Student: The target is an HTH marR-type domain-containing protein from Actinomycetes: MNDPYGGAHPVAERSDNIGHMTLLAIDQRIGNHLKRAEQELMAAKTAALRPFDLNVPQYTLLLVVAQEPGLSGAELARRCLVTPQTMSSVLRTLESRELVKREPHPVHSHVHEVRLTRKARELLNDADRAACEVELRLGAAFSEEESRLLLDLLGRCTATLTEITAEQRTRMRG

The starting design is an 80-residue minibinder: SEEERRDYLEFLIEYFHEIANELEEARRRGADPNEIDEILDELEEAYDEITELIEEDPDLADEFEEDYREVTRRYRRLAA

A model of the two together, with the target as the first chain:
Amino acid sequence: MNDPYGGAHPVAERSDNIGHMTLLAIDQRIGNHLKRAEQELMAAKTAALRPFDLNVPQYTLLLVVAQEPGLSGAELARRCLVTPQTMSSVLRTLESRELVKREPHPVHSHVHEVRLTRKARELLNDADRAACEVELRLGAAFSEEESRLLLDLLGRCTATLTEITAEQRTRMRG
Amino acid sequence: SEEERRDYLEFLIEYFHEIANELEEARRRGADPNEIDEILDELEEAYDEITELIEEDPDLADEFEEDYREVTRRYRRLAA
Repeated sequence: MNDPYGGAHPVAERSDNIGHMTLLAIDQRIGNHLKRAEQELMAAKTAALRPFDLNVPQYTLLLVVAQEPGLSGAELARRCLVTPQTMSSVLRTLESRELVKREPHPVHSHVHEVRLTRKARELLNDADRAACEVELRLGAAFSEEESRLLLDLLGRCTATLTEITAEQRTRMRG
Repeated sequence: SEEERRDYLEFLIEYFHEIANELEEARRRGADPNEIDEILDELEEAYDEITELIEEDPDLADEFEEDYREVTRRYRRLAA
């Protein structure tokens, strides 16, 4: 454990070391690196989508609806990993742009199905190509072996964090 | 705006019922406790937010009174 030992003098009053306030330096935390990488990925996707007047949540919704037509707003919020408030806002915006339409569910009277318009399918083709180019350029920074390992390690991060959250949920209920 | 809050409350009520349906289905098929807990957390969050909007806006409380009663009854039954 490194103690950032500045001047132990007046000096001595400053030698009380703030570095002992944490068990793990920020630049050694896996979580910090994950957060920074995710932020840069979002920035790159945002820039790639700007010519189409789409943000990342809007693009993601269009992509999910294209792959699974007829999902409800609740199903979409879960698939797109966004809050209900964000999903409501995204759907309202995309509907006003005539990119999605909401139709009554054939079985559940309280539920609407979300489907793409033809306009959206045409826009999505170009937008998806731009977003995929970001992923292709990111992937090109790695060898095939490095990519496989990276995905495995990220999977382990997800699994471990999911377990931690489940344990915390149990303690809060107990 | 008031129109946006109304639209959001209407979306949340539909959202709540979808989560409630998912919880009932998961219990019927014998899903593991972690899956059940996650759905319950989502249901509670939706219910709490619906309640907050209802309590903050008397016009919405009046308009959605019956919807809110149904949501509350369903939540109490499922979260018990």

How does it sit?

Tutor: All structures and outcomes here are computed, not measured. On binder helix 1, Y8, F11 and Y15 cover a target patch including A74, P84, M87 and S88, while E14 and E18 lie near the target's V111. Acidic residues on helices 1 and 2 pair with target arginines.

Student: I need at least the starting design's binding. Does the first trial, I19→L/N21→H/I39→T, clear that bar?

Tutor: Yes, it is predicted to surpass it, and becomes the best design so far. Binder L19 grazes target R78, as I19 does. H21 and T39 gain light contacts with target H108 and R78, respectively. No single mutation can take the credit.

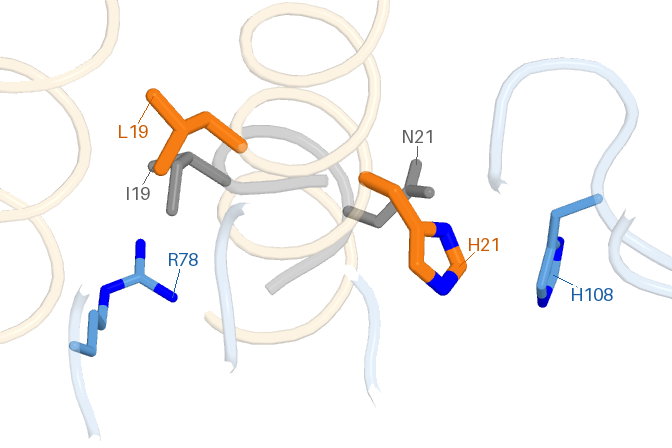
N21→H and I19→L near target R78 and H108, with old side chains gray, new ones orange and target residues blue. Here and below, any dashes link polar atoms that lie close in one sampled model; the text follows the consensus of the predictions, so the two can differ.

Student: Is F11→N/D41→Q bad news for binding?

Tutor: Yes, predicted binding is far worse, with no reliable placement of the binder. Binder F11 covers target G73, P84, M87, S88 and L91, and D41 pairs with target R169. A small amide probably suits that largely nonpolar patch poorly, and glutamine lacks the charge for a salt bridge.

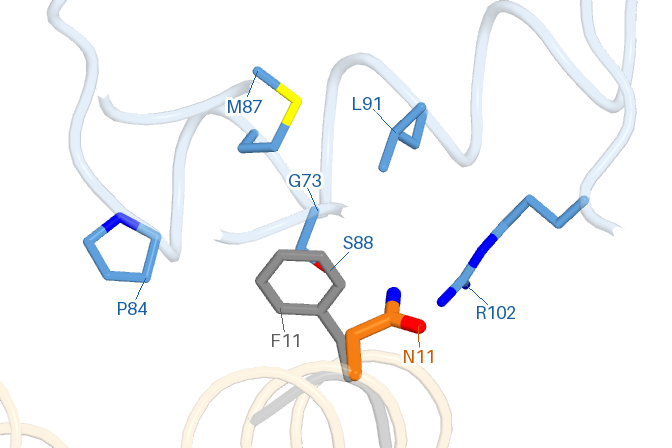
F11→N, laid onto the earlier design's pose, with target P84, M87, S88 and L91.

Student: How does L19→E/E22→W/E38→Y affect the bound state?

Tutor: The modelled complex is greatly destabilised. Binder E19 gains a salt bridge to target R78, but W22 gives one up and only brushes that arginine. Y38 loses the bridge to target R169, and binder E18 loses its hydrogen bond to the target's A74 backbone. The losses apparently outweigh the gain.

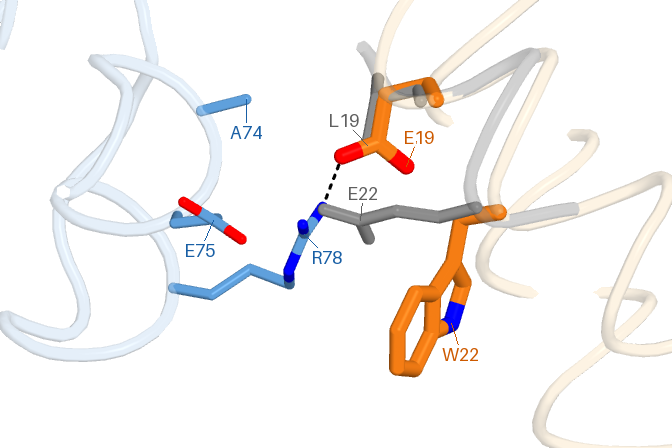
E22→W and L19→E near target A74, E75 and R78.

Student: Is E22→M worth pursuing?

Tutor: Yes, it is predicted to bind better and is carried forward. Binder E22 pairs with target R78 but also sits near the negative E75. Methionine packs against target A74 and E75, and binder T39 gains a hydrogen bond to R78. A flexible, neutral chain probably relieves repulsion while fitting the surface.

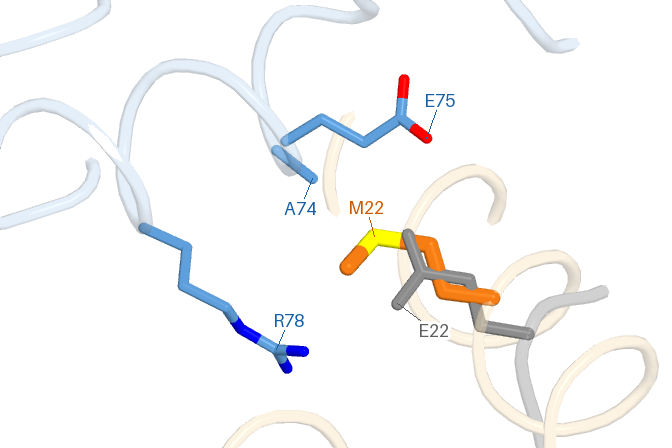
E22→M near target A74, E75 and R78.

Student: Would Y8→R/F11→D/E70→S lose grip on the target?

Tutor: Yes, its predicted grip loosens greatly. Binder R8 loses tyrosine's packing on target Q85 and S88, and S70 loses a hydrogen bond to target H110. D11 trades packing on target M87, S88 and L91 for a salt bridge to R92, seemingly poor compensation.

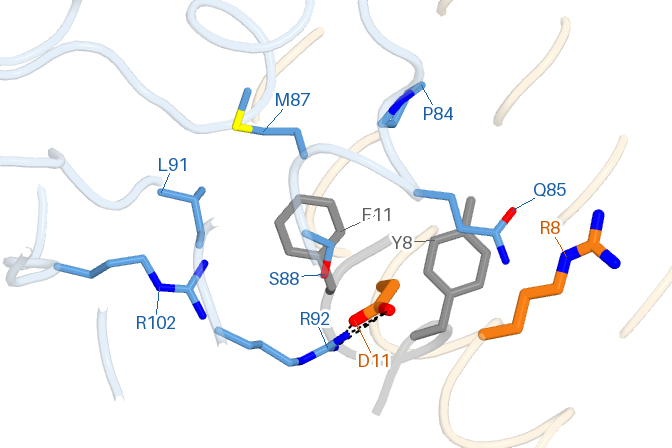
F11→D and Y8→R near target Q85, M87, S88, L91 and R92.

Student: Does H21→N at least match the best design so far?

Tutor: No, it is predicted to fall far short. Either side chain rests against target H108, though the hydrogen bond to the target's H112 backbone passes from binder E18 to E14. The contacts hardly explain so large a drop, but this isolated mutation supports keeping histidine.

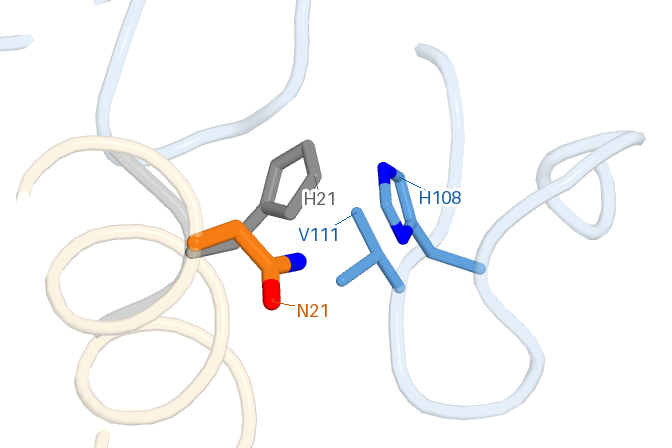
H21→N near target H108 and V111.

Student: Is Y8→Q/Y15→M bad news?

Tutor: Yes, very bad news for predicted binding. Binder Q8 only skims target Q85 and S88, where tyrosine packs. M15 keeps target G73 and P84 and reaches M87, but leaves A74 and A77. Flexible chains may replace these broad rings poorly.

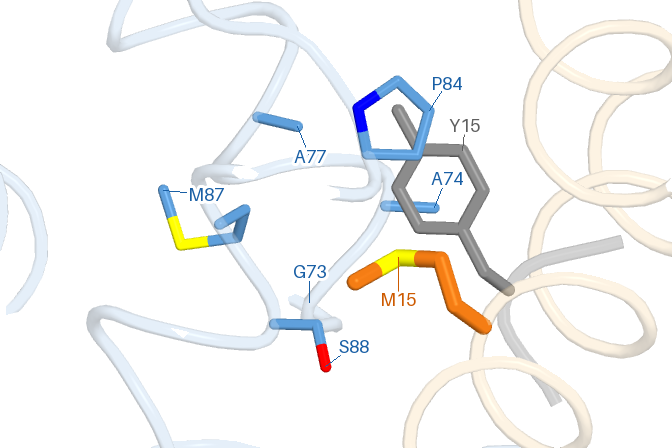
Y15→M near target G73, A74, A77, P84 and M87.

Student: What does Y8→H/M22→T do to the bound state?

Tutor: It is predicted to be strongly destabilised, and no dependable pose emerges. Both replacements are smaller, so they may sacrifice binder Y8's packing on target Q85 and S88, and M22's on target A74 and E75.

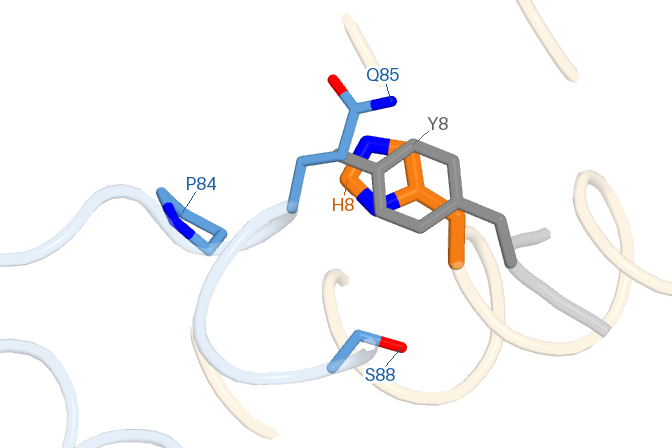
Y8→H with target P84, Q85 and S88.

Student: Is E18→F/E42→D/E70→L worth pursuing?

Tutor: No, it is predicted to bind worse. Binder E18 hydrogen-bonds to the target backbone at G73, A74 and H112. Phenylalanine lies against target A74, E75 and R78, but its ring cannot make those bonds, a likely cost. Binder D42 keeps the R78 salt bridge, while L70 loses the bond to target H110.

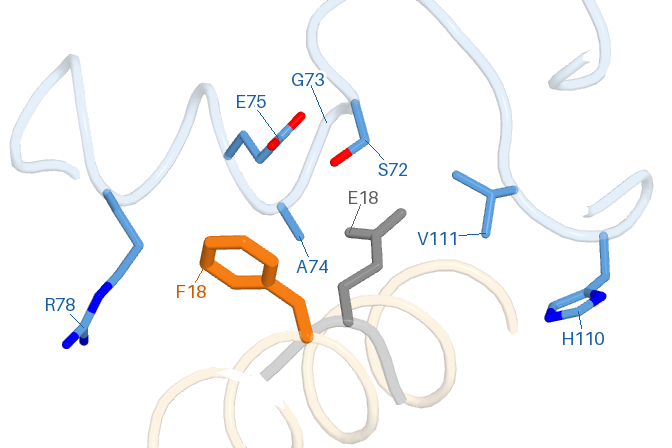
E18→F near target G73, A74, E75 and R78.

Student: Would Y15→R/E38→R loosen the grip?

Tutor: Yes, the computed grip loosens. Of tyrosine's target partners, G73, A74, A77 and P84, binder R15 retains only P84. R38 packs against target R78 and R169, whereas E38 just brushes R169, but bringing positive charges together is probably unfavorable.

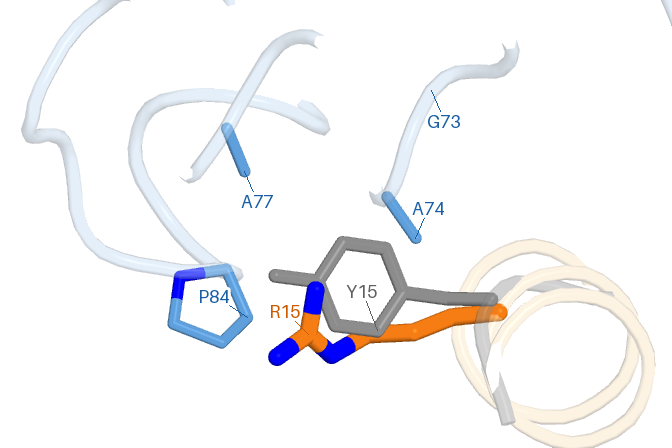
Y15→R near target G73, A74, A77 and P84.

Student: Does Y8→Q/L40→M clear the bar?

Tutor: No, predicted binding falls far short. Binder Q8 keeps only a faint contact with target Q85 and none with S88, while M40 loses leucine's slight touch on target R173. The missing ring is the likelier cause, though this trial does not isolate it.

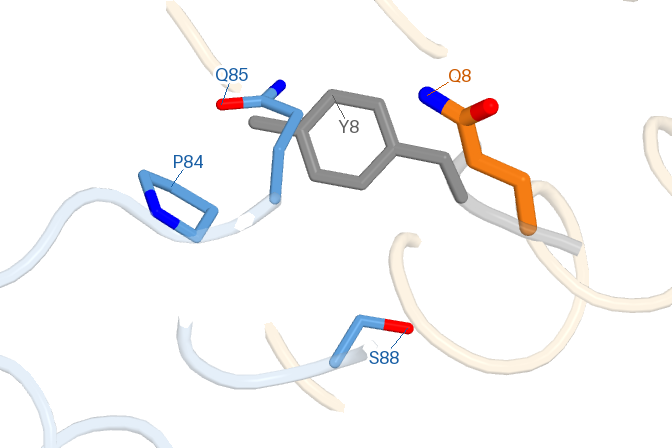
Y8→Q near target P84, Q85 and S88.

Student: Is Y15→F/E70→A bad news?

Tutor: No, it is good news for predicted binding, and becomes the best design so far. Binder F15 keeps tyrosine's contacts with target G73, A74, A77 and P84, so this nonpolar patch seems not to need the hydroxyl. A70 gives up the bond to target H110. The contacts leave the gain unexplained, and either mutation could be responsible.

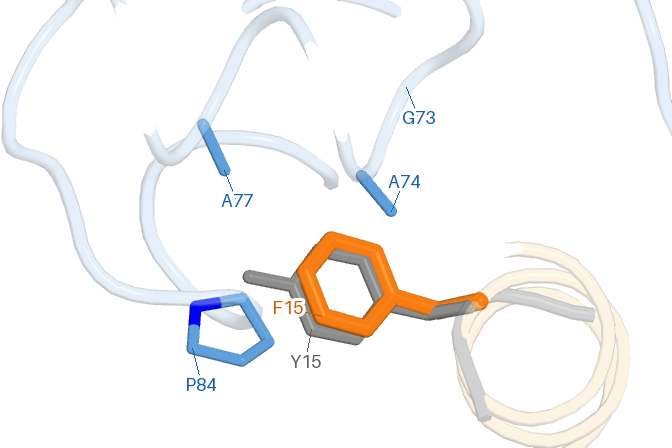
Y15→F near target G73, A74, A77 and P84.

Student: How does F15→A/E18→N/D37→E affect the bound state?

Tutor: It is greatly destabilised in the prediction. Binder A15 merely grazes target A74, and N18 swaps glutamate's backbone hydrogen bonds for a bond to target S72. E37 gains a salt bridge to target R173, apparently too little to offset the shortened side chains.

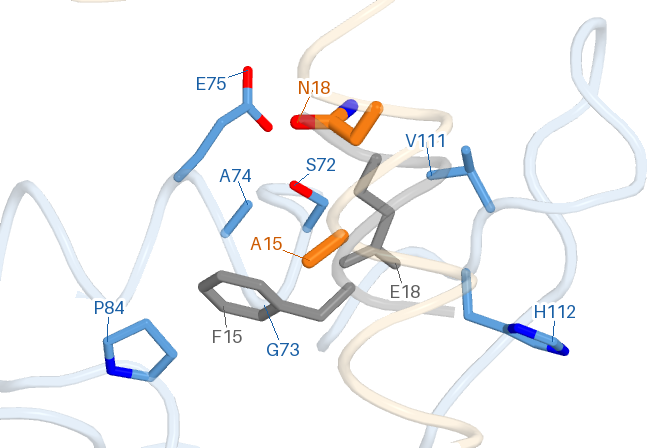
E18→N and F15→A near target S72, G73, A74, P84 and H112.

Student: Is E14→Q worth pursuing?

Tutor: Not for predicted binding, which is about the same, so binder E14 stays. Glutamine loses the salt bridge to target R102, but keeps the H112 contacts and adds a hydrogen bond to the target's H110 backbone. That exchange may roughly balance.

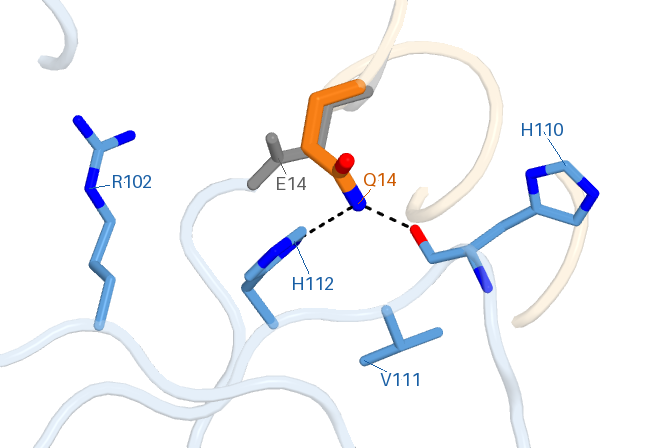
E14→Q near target R102, H110 and H112.

Student: Would D37→E alone lose grip?

Tutor: No, its expected grip is about the same, and binder D37 stays. Aspartate only brushes target R169 and R173, while the longer glutamate bridges to R173. An added salt bridge need not help, perhaps because water competes for both charges.

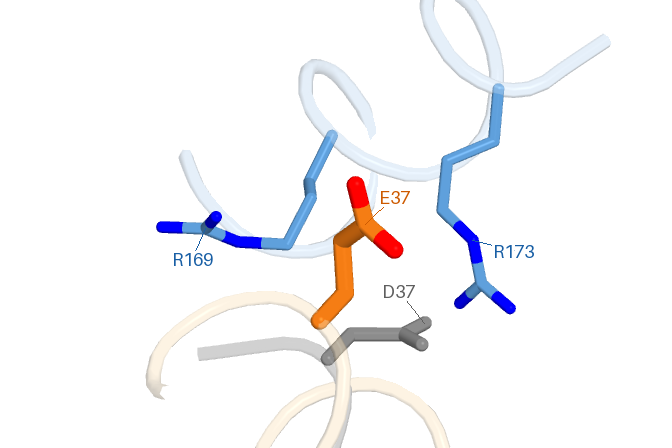
D37→E near target R169 and R173.

Student: Does Y8→I/F15→Y/E18→S at least match the best design so far?

Tutor: No, it is predicted to fall far short. Binder I8 only skims target Q85, losing tyrosine's packing and backbone hydrogen bond there. Y15 keeps target A74 and P84 but loses G73 and A77. S18 bonds to target S72, seemingly too short for glutamate's backbone partners.

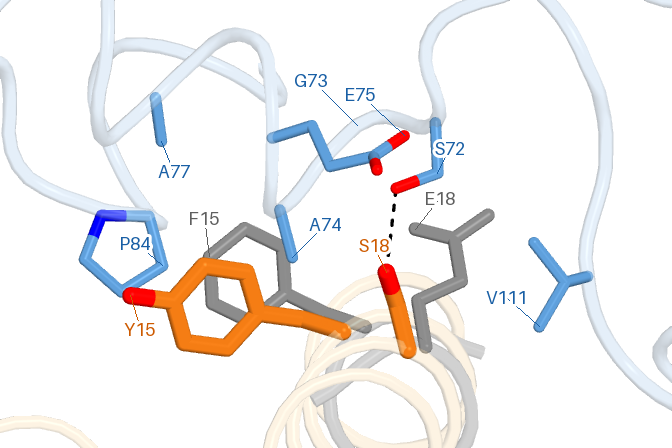
E18→S and F15→Y near target S72, G73, A74, A77 and P84.

Student: Is Y8→K/E18→D bad news?

Tutor: Yes, predicted binding is far worse. Binder K8 hardly reaches target Q85 and leaves P84 and S88. D18 keeps the charge and the bonds to target G73 and A74, but loses V111 and H112. Reach may matter, although K8 could account for the drop.

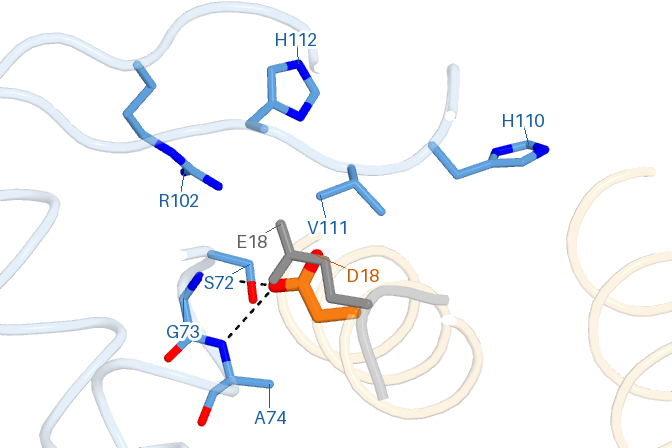
E18→D near target G73, A74, V111 and H112.

Student: Which design is best overall?

Tutor: The one carrying I19→L/N21→H/I39→T, E22→M and Y15→F/E70→A. It is predicted to bind far better than the start, with a confidently modelled interface: SEEERRDYLEFLIEFFHELAHMLEEARRRGADPNEIDETLDELEEAYDEITELIEEDPDLADEFEEDYRAVTRRYRRLAA

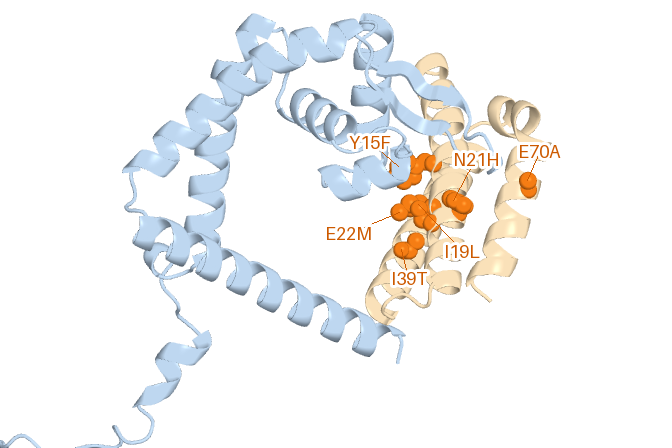
The final complex, with the target pale blue, the binder pale orange and side chains that differ from the start as orange spheres.

Student: What does this target want from a binder?

Tutor: The predictions favor an aromatic face on binder helix 1: Y8 against target P84, Q85 and S88, F11 against M87, S88 and L91, and F15 against G73, A74, A77 and P84. They also favor binder E18, long enough to link the target backbone at G73 and A74 with H112. These preferences are inferred from combined mutations.

Single mutations support binder H21 beside target H108, and neutral M22 rather than glutamate beside target E75. Binder position 14 accepts glutamate or glutamine, and 37 either acid. On helix 2, T39 and E42 meet target R78, while D41 pairs with target R169 and R173.

The predictions argue against replacing the aromatic residues with small, flexible or charged ones, shortening binder E18, or placing like charges beside target E75 and R78.